What shapes a nanobody's fit to a bacterial RidA protein

The target is a bacterial RidA family protein: MPASPFPHIYNTDQAPKAIGPYSQAAAAGDLLFISGQLPIDPQTGEFASGGIEERSRQCLNNVTAIAQAAETDLSRAVKVNIYLTDMGNFERVNRVYAEYFAGEPPARLAIQVAGLPKNADIEIEAVISL

The starting binder is a nanobody (VHH) of 123 residues: QVQLQESGGGLVQAGGSLRLSCAASERTDDIYIVGWFRQAPGREREFLAQIMVAVGFPYYAESVKDRTTISRDNAKNTVYLEMNNLNADDTGIYFCAARLRGQSRSRLKFAYWGQGTQVTVSS

Computed backbone of the complex, before any changes:
């Protein structure tokens, strides 16, 4: 335990593998920082089909899988950032989001950005207490 | 208070399948995650799968993910574990456990456990 590397790195095959110079998640102290999740299905490597609702679920499922690999979950989320290419989608995203954060939700940011990797229409990142 | 009861264990032929049930005695709105574990004789308890009850999102141990399905029926307050292609190494006591929503790491541990159900795989 005392010789663990800093930051502690977490990985799971139940979320998309890192395809560049980043980790799925890294922890320091009691905080887990989860890399932004694109709406990629880790089994197919493709974006979740359907509308923004399905892609929102995929992002949140990917965040959840990474949290679970670190033996924590979304009920301990501290901050969630939502990045959209079209803020007109916000209400639809928000309805899905509410299913994952019932109770006392974390702090949140939701903004429109000029673009996201792989031309995604949504990306979600999270900071979660261990 | 949450009480969990496993059922569906017993003798199974090698190559066969099991379907276990975990019924909760209370409403599931305080239950965040239900997990399944097993313990073979002389071995440590092994995580198999868990499900985030509200949204139905499953998470599986690597060793069993290709032959295991976890699901839930919120109307019956019940979580199911199905596992196929059983072999003798799958013999053991299978436990379900519940994690409640919490703000501390101790609350993230599985606090409520069933009594377990024996699964014995014969050749």
């Amino acid at each position: 335990m005392p010789a663990s590397p800093f930051p502690h790195i977490y990985n799971t095959d139940q979320a998309p593998k890192a395809i560049g110079p980043y980790s799925q998640a890294a922890a320091a102290g009691d905080l887990l920082f989860i890399s932004g999740q694109l709406p990629i299905d880790p089994q197919t490597g493709e974006f979740a089909s359907g509308g923004i609702e399905e892609r929102s679920r995929q992002c949140l499922n990917n965040v959840t899988a990474i949290a679970q690999a670190a033996e924590t979950d979304l009920s301990r989320a501290v901050k969630v950032n939502i990045y959209l290419t079209d803020m007109g989608n916000f209400e639809r995203v928000n309805r899905v989001y509410a299913e994952y954060f019932a109770g006392e939700p974390p702090a949140r940011l939701a903004i429109q950005v000029a673009g996201l990797p792989k031309n995604a229409d949504i990306e979600i990142e999270a900071v979660i207490s261990l | 208070q949450v009480q969990l009861q496993e059922s569906g264990g017993g003798l199974v032929q090698a190559g066969g399948s099991l379907r276990l049930s975990c019924a909760a005695s209370e409403r599931t709105d305080d239950i965040y995650i239900v997990g399944w574990f097993r313990q073979a004789p002389g071995r440590e308890r092994e995580f198999l799968a868990q499900i985030m009850v509200a949204v139905g999102f499953p998470y599986y141990a690597e060793s069993v993910k290709d032959r295991t399905t976890i699901s839930r029926d919120n109307a019956k307050n019940t979580v199911y574990l199905e596992m196929n292609n059983l072999n003798a190494d799958d013999t053991g006591i299978y436990f379900c456990a519940a994690r409640l929503r919490g703000q501390s790491r101790s609350r993230l541990k599985f606090a409520y456990w069933g009594q377990g159900t024996q699964v014995t795989v014969s050749s």

The site takes in two helical patches of the target, one running from N61 to A69 and the other at E99 and Y100. Around them lie target loops carrying T12 to Q14, E71 to R76, F101 to G103, and L130. Residues are numbered sequentially along each chain, so the nanobody's numbers follow no antibody scheme.

At the start, the binder's CDR1 lays Y32 and I33 against target D73. In CDR2, V55 meets target E99 and Y100, while F57 and Y59 cover the other helical patch. In CDR3, R99 forms a salt bridge with target D73, and R101 rests on target A102.

All structures and binding effects here are computed estimates, and only experiments could confirm them. Each variant is built on and compared with the best design so far, called the reference. Mutations are always in the binder.

1. With Y32K+I33L+F57Y, the binder's predicted hold on the target loosens sharply. No reliable pose emerges, so there are no new contacts to inspect. In the reference, Y32 lies against target D73 and S75 and hydrogen bonds to the S75 backbone, I33 touches target D73, and F57 covers target N61, T64 and A65. Lysine removes one ring and tyrosine adds a hydroxyl to the other, but the blame cannot be divided among the three mutations. The starting design remains the reference.

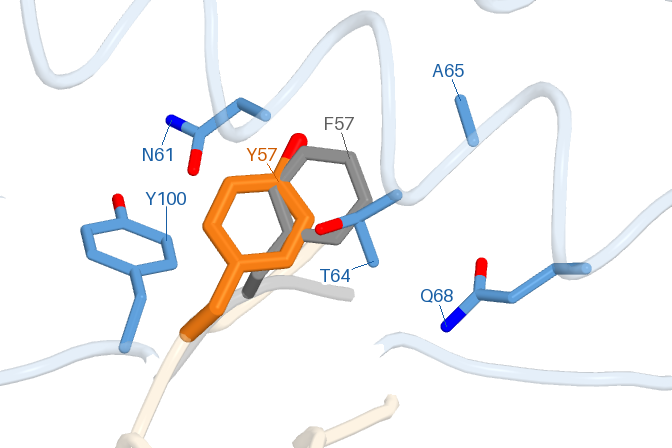
F57Y beside target N61, T64, A65, Q68 and Y100, with the old side chain in gray, the new one in orange and target residues in blue. Throughout, dashed lines are the polar contacts of just the one model drawn; only those that persist from model to model count as bonds in the text.

2. Binding with R99K is predicted to improve. Lysine keeps the salt bridge that arginine made from CDR3 to target D73. Elsewhere, binder Y59 gains contact with target A69, and binder L108 loses contact with target R76. The slimmer charged tip may let the binder settle a little differently while still pairing with the aspartate. R99K enters the reference.

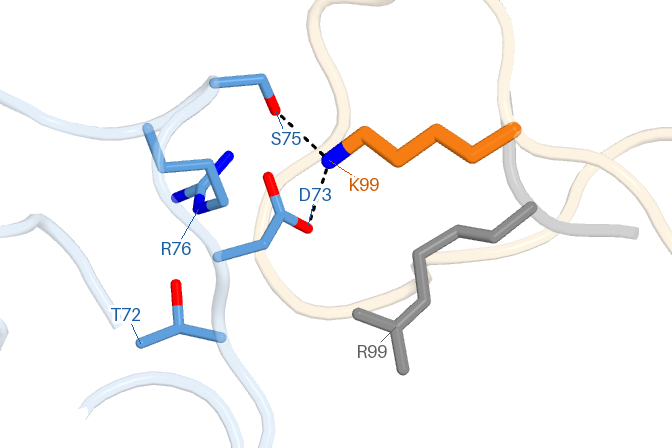
R99K with target T72, D73, S75 and R76.

3. The V55F+Y59A variant is expected to associate far less readily than the reference, and it has no dependable pose. Both positions are in CDR2, where V55 sat against target E99 and Y100, and Y59 spread across target Q14, A65, Q68 and A69. Phenylalanine could crowd the first spot and alanine could leave a gap at the second. Either or both may be responsible, and neither is kept.

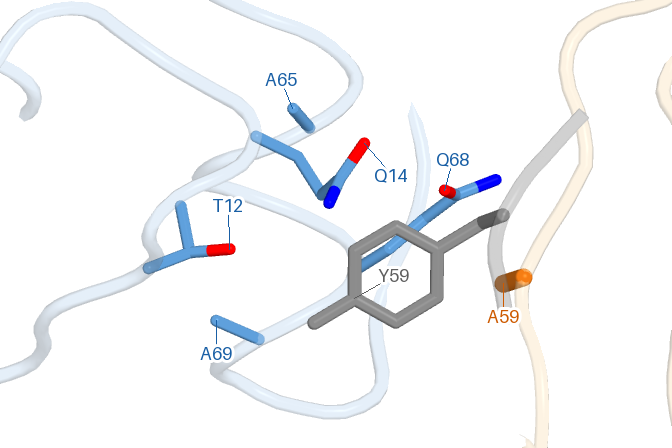
Y59A with target T12, Q14, A65, Q68 and A69.

4. Swap in V55I and the nanobody ends up a weaker predicted binder. Isoleucine still meets target E99 and Y100, but binder Y59 loses target Q14 and A65, and the backbone of binder Y60 loses its hydrogen bond to target Q14. New contacts from binder R107 and L108 to target E71 do not compensate. One extra carbon seems enough to nudge CDR2 out of place, which would also fit the earlier result with phenylalanine. Valine stays.

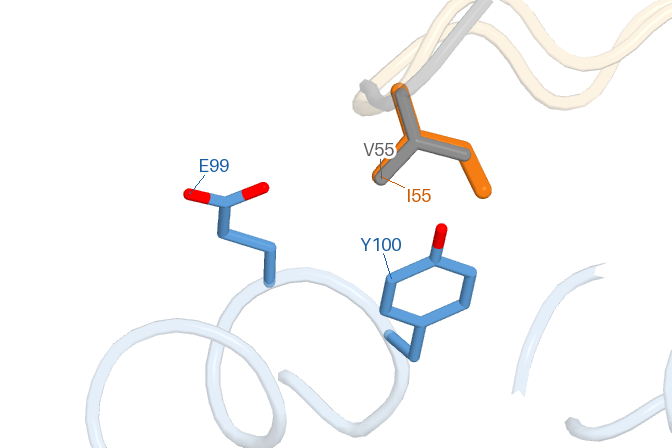
V55I against target E99 and Y100.

5. With F57D, the modelled grip becomes much weaker, and the binder cannot be placed with confidence. The CDR2 phenylalanine covered target N61, T64 and A65, an uncharged stretch of helix. Aspartate offers far less surface and would have to shed water there without a positive partner, a likely reason for the loss. As a lone mutation, it shows directly how sensitive this position is. F57 is retained.

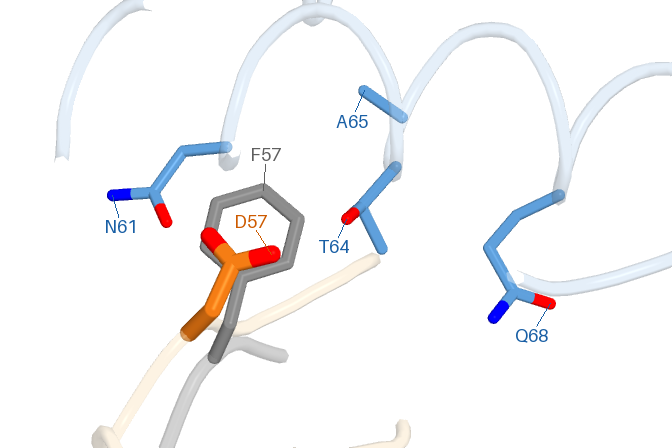
F57D with target N61, T64, A65 and Q68.

6. Binding with Y32Q+P58T+R101M is computed to worsen greatly, again leaving no trustworthy pose. Y32 in CDR1 had lain along target D73, L74 and S75, and R101 in CDR3 had both touched target A102 and hydrogen bonded to its backbone. P58 in CDR2 only grazed target Q14, though proline can help set a loop's shape. The variant gives up a ring, a hydrogen-bonding side chain and a backbone constraint at once, so the cause is unresolved. The reference is unchanged.

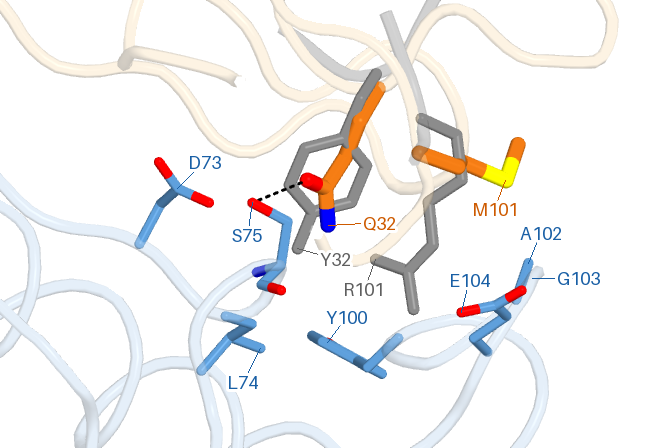
Y32Q and R101M with target D73, L74, S75, Y100, A102, G103 and E104.

7. The S106D variant should associate less readily, according to the prediction. Serine's backbone formed a hydrogen bond from CDR3 to target R76, whereas aspartate makes no lasting target contact. Binder Y59 also loses target A69, and binder R101 no longer rests on target A102. An acid near an arginine might look attractive, but no salt bridge forms, and the loop may instead sit differently. Serine stays.

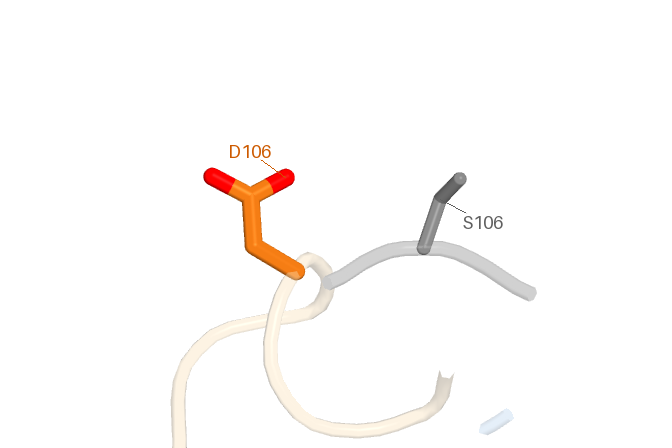
S106D, with the old binder laid onto the new pose and no target residue close enough to be drawn.

8. Swap in Y32P and the result is a weaker binder in the model. Proline keeps none of tyrosine's contacts with target D73, L74 and S75, including the hydrogen bond to the S75 backbone. The pose shifts, and over in CDR2, binder Y59 loses target Q14, A65 and A69. This suggests that Y32 helps position the whole binder, although proline may also distort CDR1. Tyrosine is kept.

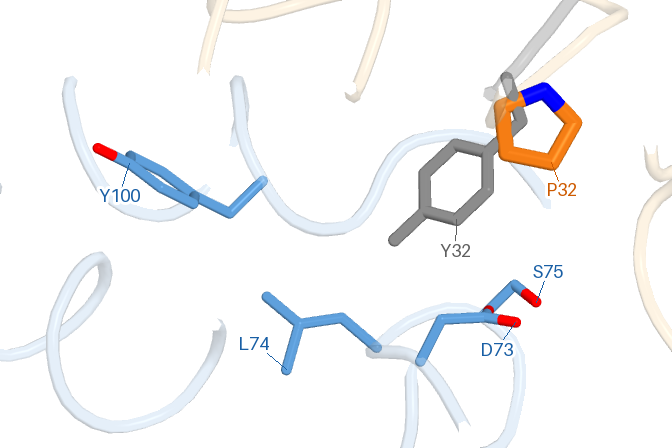
Y32P with target D73, L74, S75 and Y100.

9. With R107K+K109R, the predicted hold tightens. At CDR3 position 107, a salt bridge to target D30 gives way to light contact with target R76 and L130. At 109, a lysine that only brushed target Q68, E71 and T72 becomes an arginine resting against target E71. Binder Y32 loses its contact with target D73. Arginine's broad, positive tip plausibly suits the glutamate, but the two mutations are not separated here. Both join the reference.

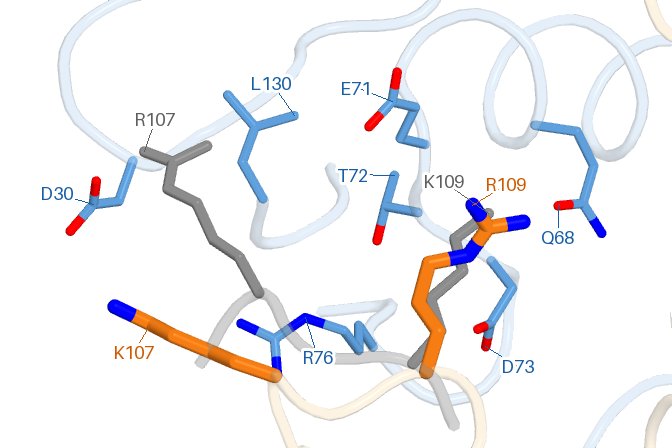
R107K and K109R with target D30, Q68, E71, T72, D73, R76 and L130.

10. Binding with R105G+A111Q improves in the calculation. Glycine keeps the backbone hydrogen bond from CDR3 position 105 to target R76 and adds one to the backbone of target S75. Binder K99 also nestles against target D73, while position 111 has no stable target contact before or after. Glycine may let the two backbones approach, and it removes a positive charge near target R76, though Q111 could contribute indirectly. The pair is carried forward.

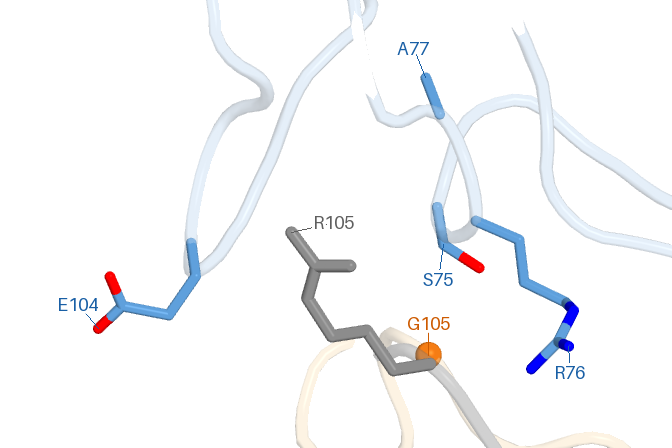
R105G with target S75, R76, A77 and E104.

11. The S104A variant is predicted to associate more readily than the reference. Serine in CDR3 only skimmed target S75 and A102, while alanine sits firmly against A102. Binder K99 gives up its recently gained close fit against target D73. A methyl group facing another methyl group probably suits this spot better than a hydroxyl with no evident partner. A104 becomes part of the reference.

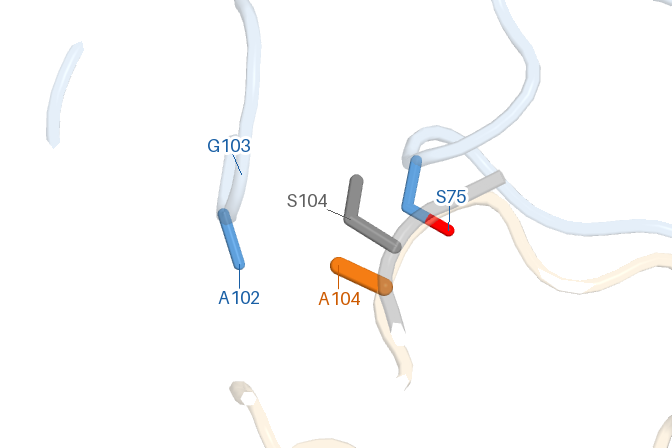
S104A with target S75, A102 and G103.

12. Swap in L108K and the design comes out a weaker binder by prediction. Neither residue makes a persistent target contact from this CDR3 position, but its neighbour, binder R109, loses contact with target E71. The effect therefore looks indirect. Leucine may support the loop's shape, or another positive charge between binder K107 and R109 may disturb it. Leucine remains.

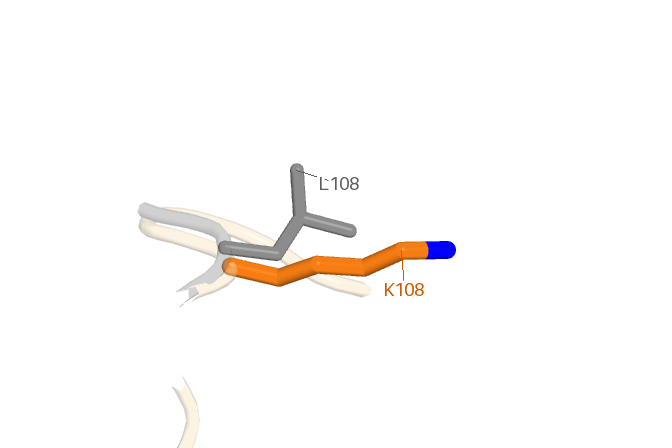
L108K, with no target residue close enough to be drawn.

13. With D30S+V53I+G102S, the computed hold on the target grows tighter. The mutations fall in CDR1, CDR2 and CDR3 respectively, and none of these positions touches the target steadily before or after. The one gain is a hydrogen bond from binder R101 to the backbone of target F101. Subtle loop adjustments are possible, but the contacts do not reveal which mutation helps. All three are adopted.

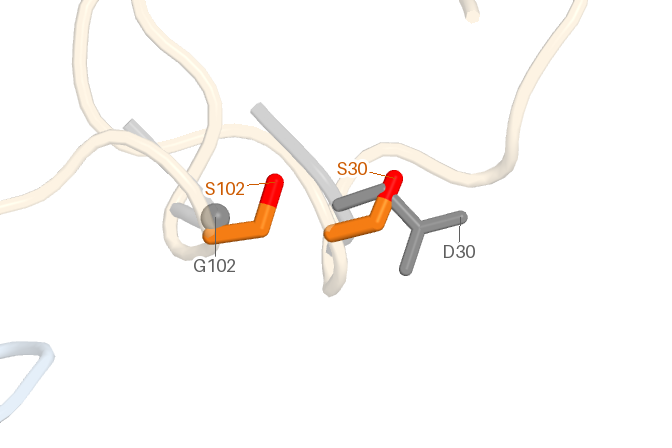
Binder mutations D30S and G102S, with no target residue close enough to be drawn.

14. Predicted binding with Y59V holds about level. The CDR2 tyrosine reached target T12, Q14, A65, Q68 and A69, while valine keeps only A65 and Q68. Two framework residues of the binder step in, with F47 meeting target Q68 and E62 hydrogen bonding to target T12. These may offset the missing ring. The result also raises suspicion of V55F in variant 3, although alanine is smaller than valine. With no clear gain, the reference keeps Y59.

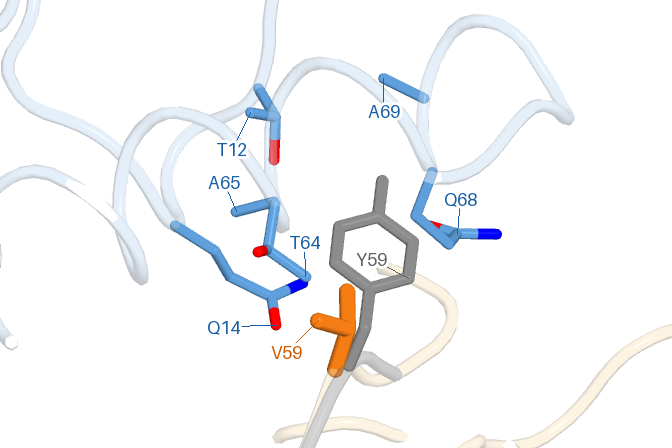
Y59V with target T12, Q14, T64, A65, Q68 and A69.

15. The R101H+G105M+R109E variant is modelled as associating much less readily. All three mutations are in CDR3. Histidine still touches target A102 but lacks arginine's hydrogen bond to the target F101 backbone. Methionine keeps the backbone bond to target R76 and loses the one to S75. Glutamate leaves target E71, as might be expected of like charges. Binder Y32 trades contacts with target Y100 and A102 for D73 and L74, binder M52 loses target Y100, and binder S106 gains a backbone bond to target R76. Each mutation has a plausible cost, and none is kept.

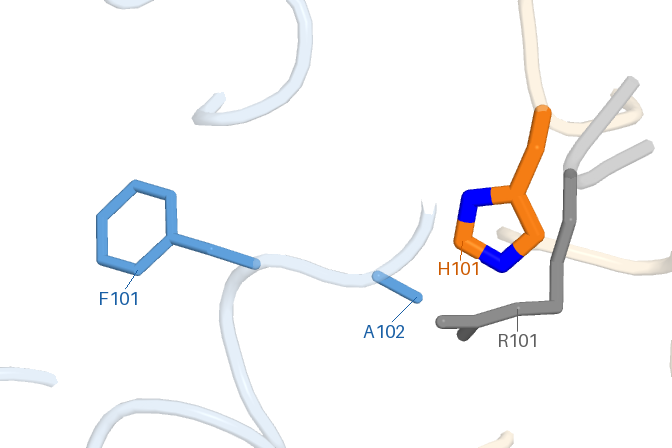
R101H with target F101 and A102.

16. Swap in G105L and the nanobody is expected to be a weaker binder. Like methionine and arginine at this position, leucine keeps the backbone hydrogen bond to target R76 but lacks the one to S75. Binder K99 and A104 now hydrogen bond to target S75, and binder S106 to target R76, yet binder A104 comes off target A102 and binder K107 off target R76. A large side chain here apparently reseats the loop in a way that extra hydrogen bonds do not repay. Glycine stays.

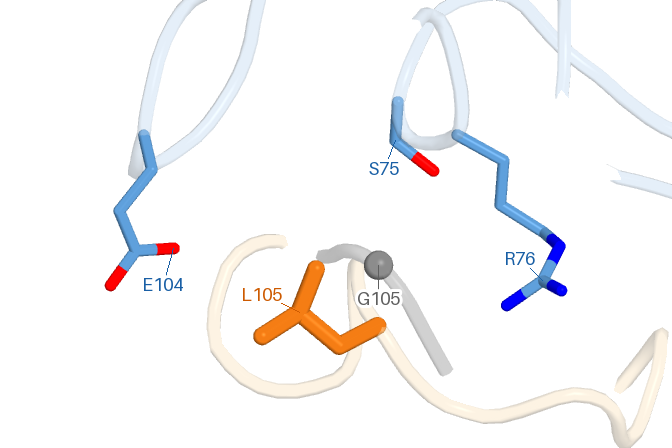
G105L with target S75, R76 and E104.

17. With Y59T, the predicted hold is essentially unchanged. Like valine, threonine keeps target A65 and Q68 and gives up T12, Q14 and A69, while binder F47 again meets target Q68. The two branched side chains have similar shapes but differ in polarity, suggesting that modest coverage of the helix is enough here. Y59 stays in the reference.

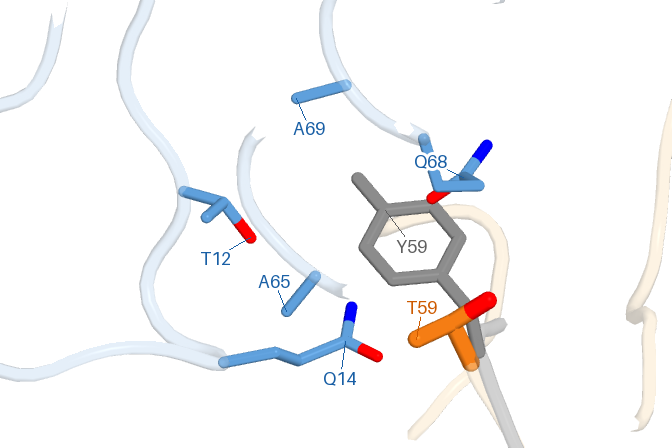
Y59T with target T12, Q14, A65, Q68 and A69.

18. Binding with K107R is computed to stay about the same. Arginine keeps lysine's contact with target R76, restores the salt bridge to target D30 and hydrogen bonds to the backbone of target L130. It also brings its positive charge close to target R76, which may cancel those gains. This reversal hints that K109R drove the improvement in variant 9, though the surrounding loop has changed since. Lysine is retained.

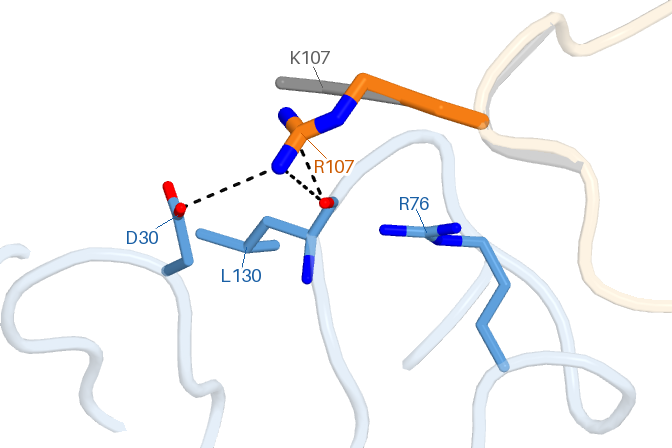
K107R with target D30, R76 and L130.

The best design overall is variant 13, which carries D30S+V53I+R99K+G102S+S104A+R105G+R107K+K109R+A111Q relative to the start. It is predicted to bind far better than the starting nanobody, and its interface is modelled with confidence.

Its sequence is: QVQLQESGGGLVQAGGSLRLSCAASERTDSIYIVGWFRQAPGREREFLAQIMIAVGFPYYAESVKDRTTISRDNAKNTVYLEMNNLNADDTGIYFCAAKLRSQAGSKLRFQYWGQGTQVTVSS

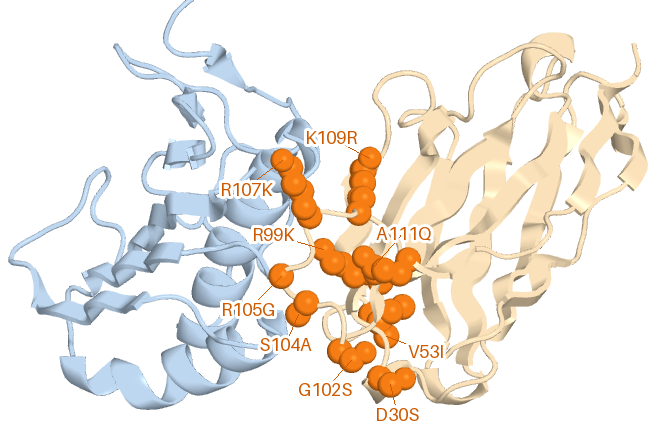
The whole final complex, with the target in pale blue, the binder in pale orange and side chains that differ from the start as orange spheres.

So what does this target want from a binder? Over its helices, the predictions favor closely fitted, uncharged CDR2 side chains: phenylalanine at 57 on target N61, T64 and A65, and nothing larger than valine at 55 against target E99 and Y100. Binder Q50 and M52 add contacts there, though neither was varied. Position 59 is more forgiving, accepting tyrosine, valine or threonine. In CDR1, they favor tyrosine at 32, which in the final design hydrogen bonds to the backbones of target S75 and Y100.

Along the target's loops, the predictions favor lysine at binder 99 for target D73 and alanine at 104 for target A102. Glycine at 105 allows backbone bonds to both target S75 and R76. Arginines at 101, reaching the target F101 backbone, and at 109, against target E71, also look useful, though they were only changed alongside other mutations. Either lysine or arginine serves at 107.

The predictions argue against aspartate at 57 or 106, proline at 32, added bulk at 55 or 105, and lysine at 108. They also caution against chasing salt bridges and hydrogen bonds for their own sake, since a new one can come with like-charge crowding or the loss of a snug fit nearby.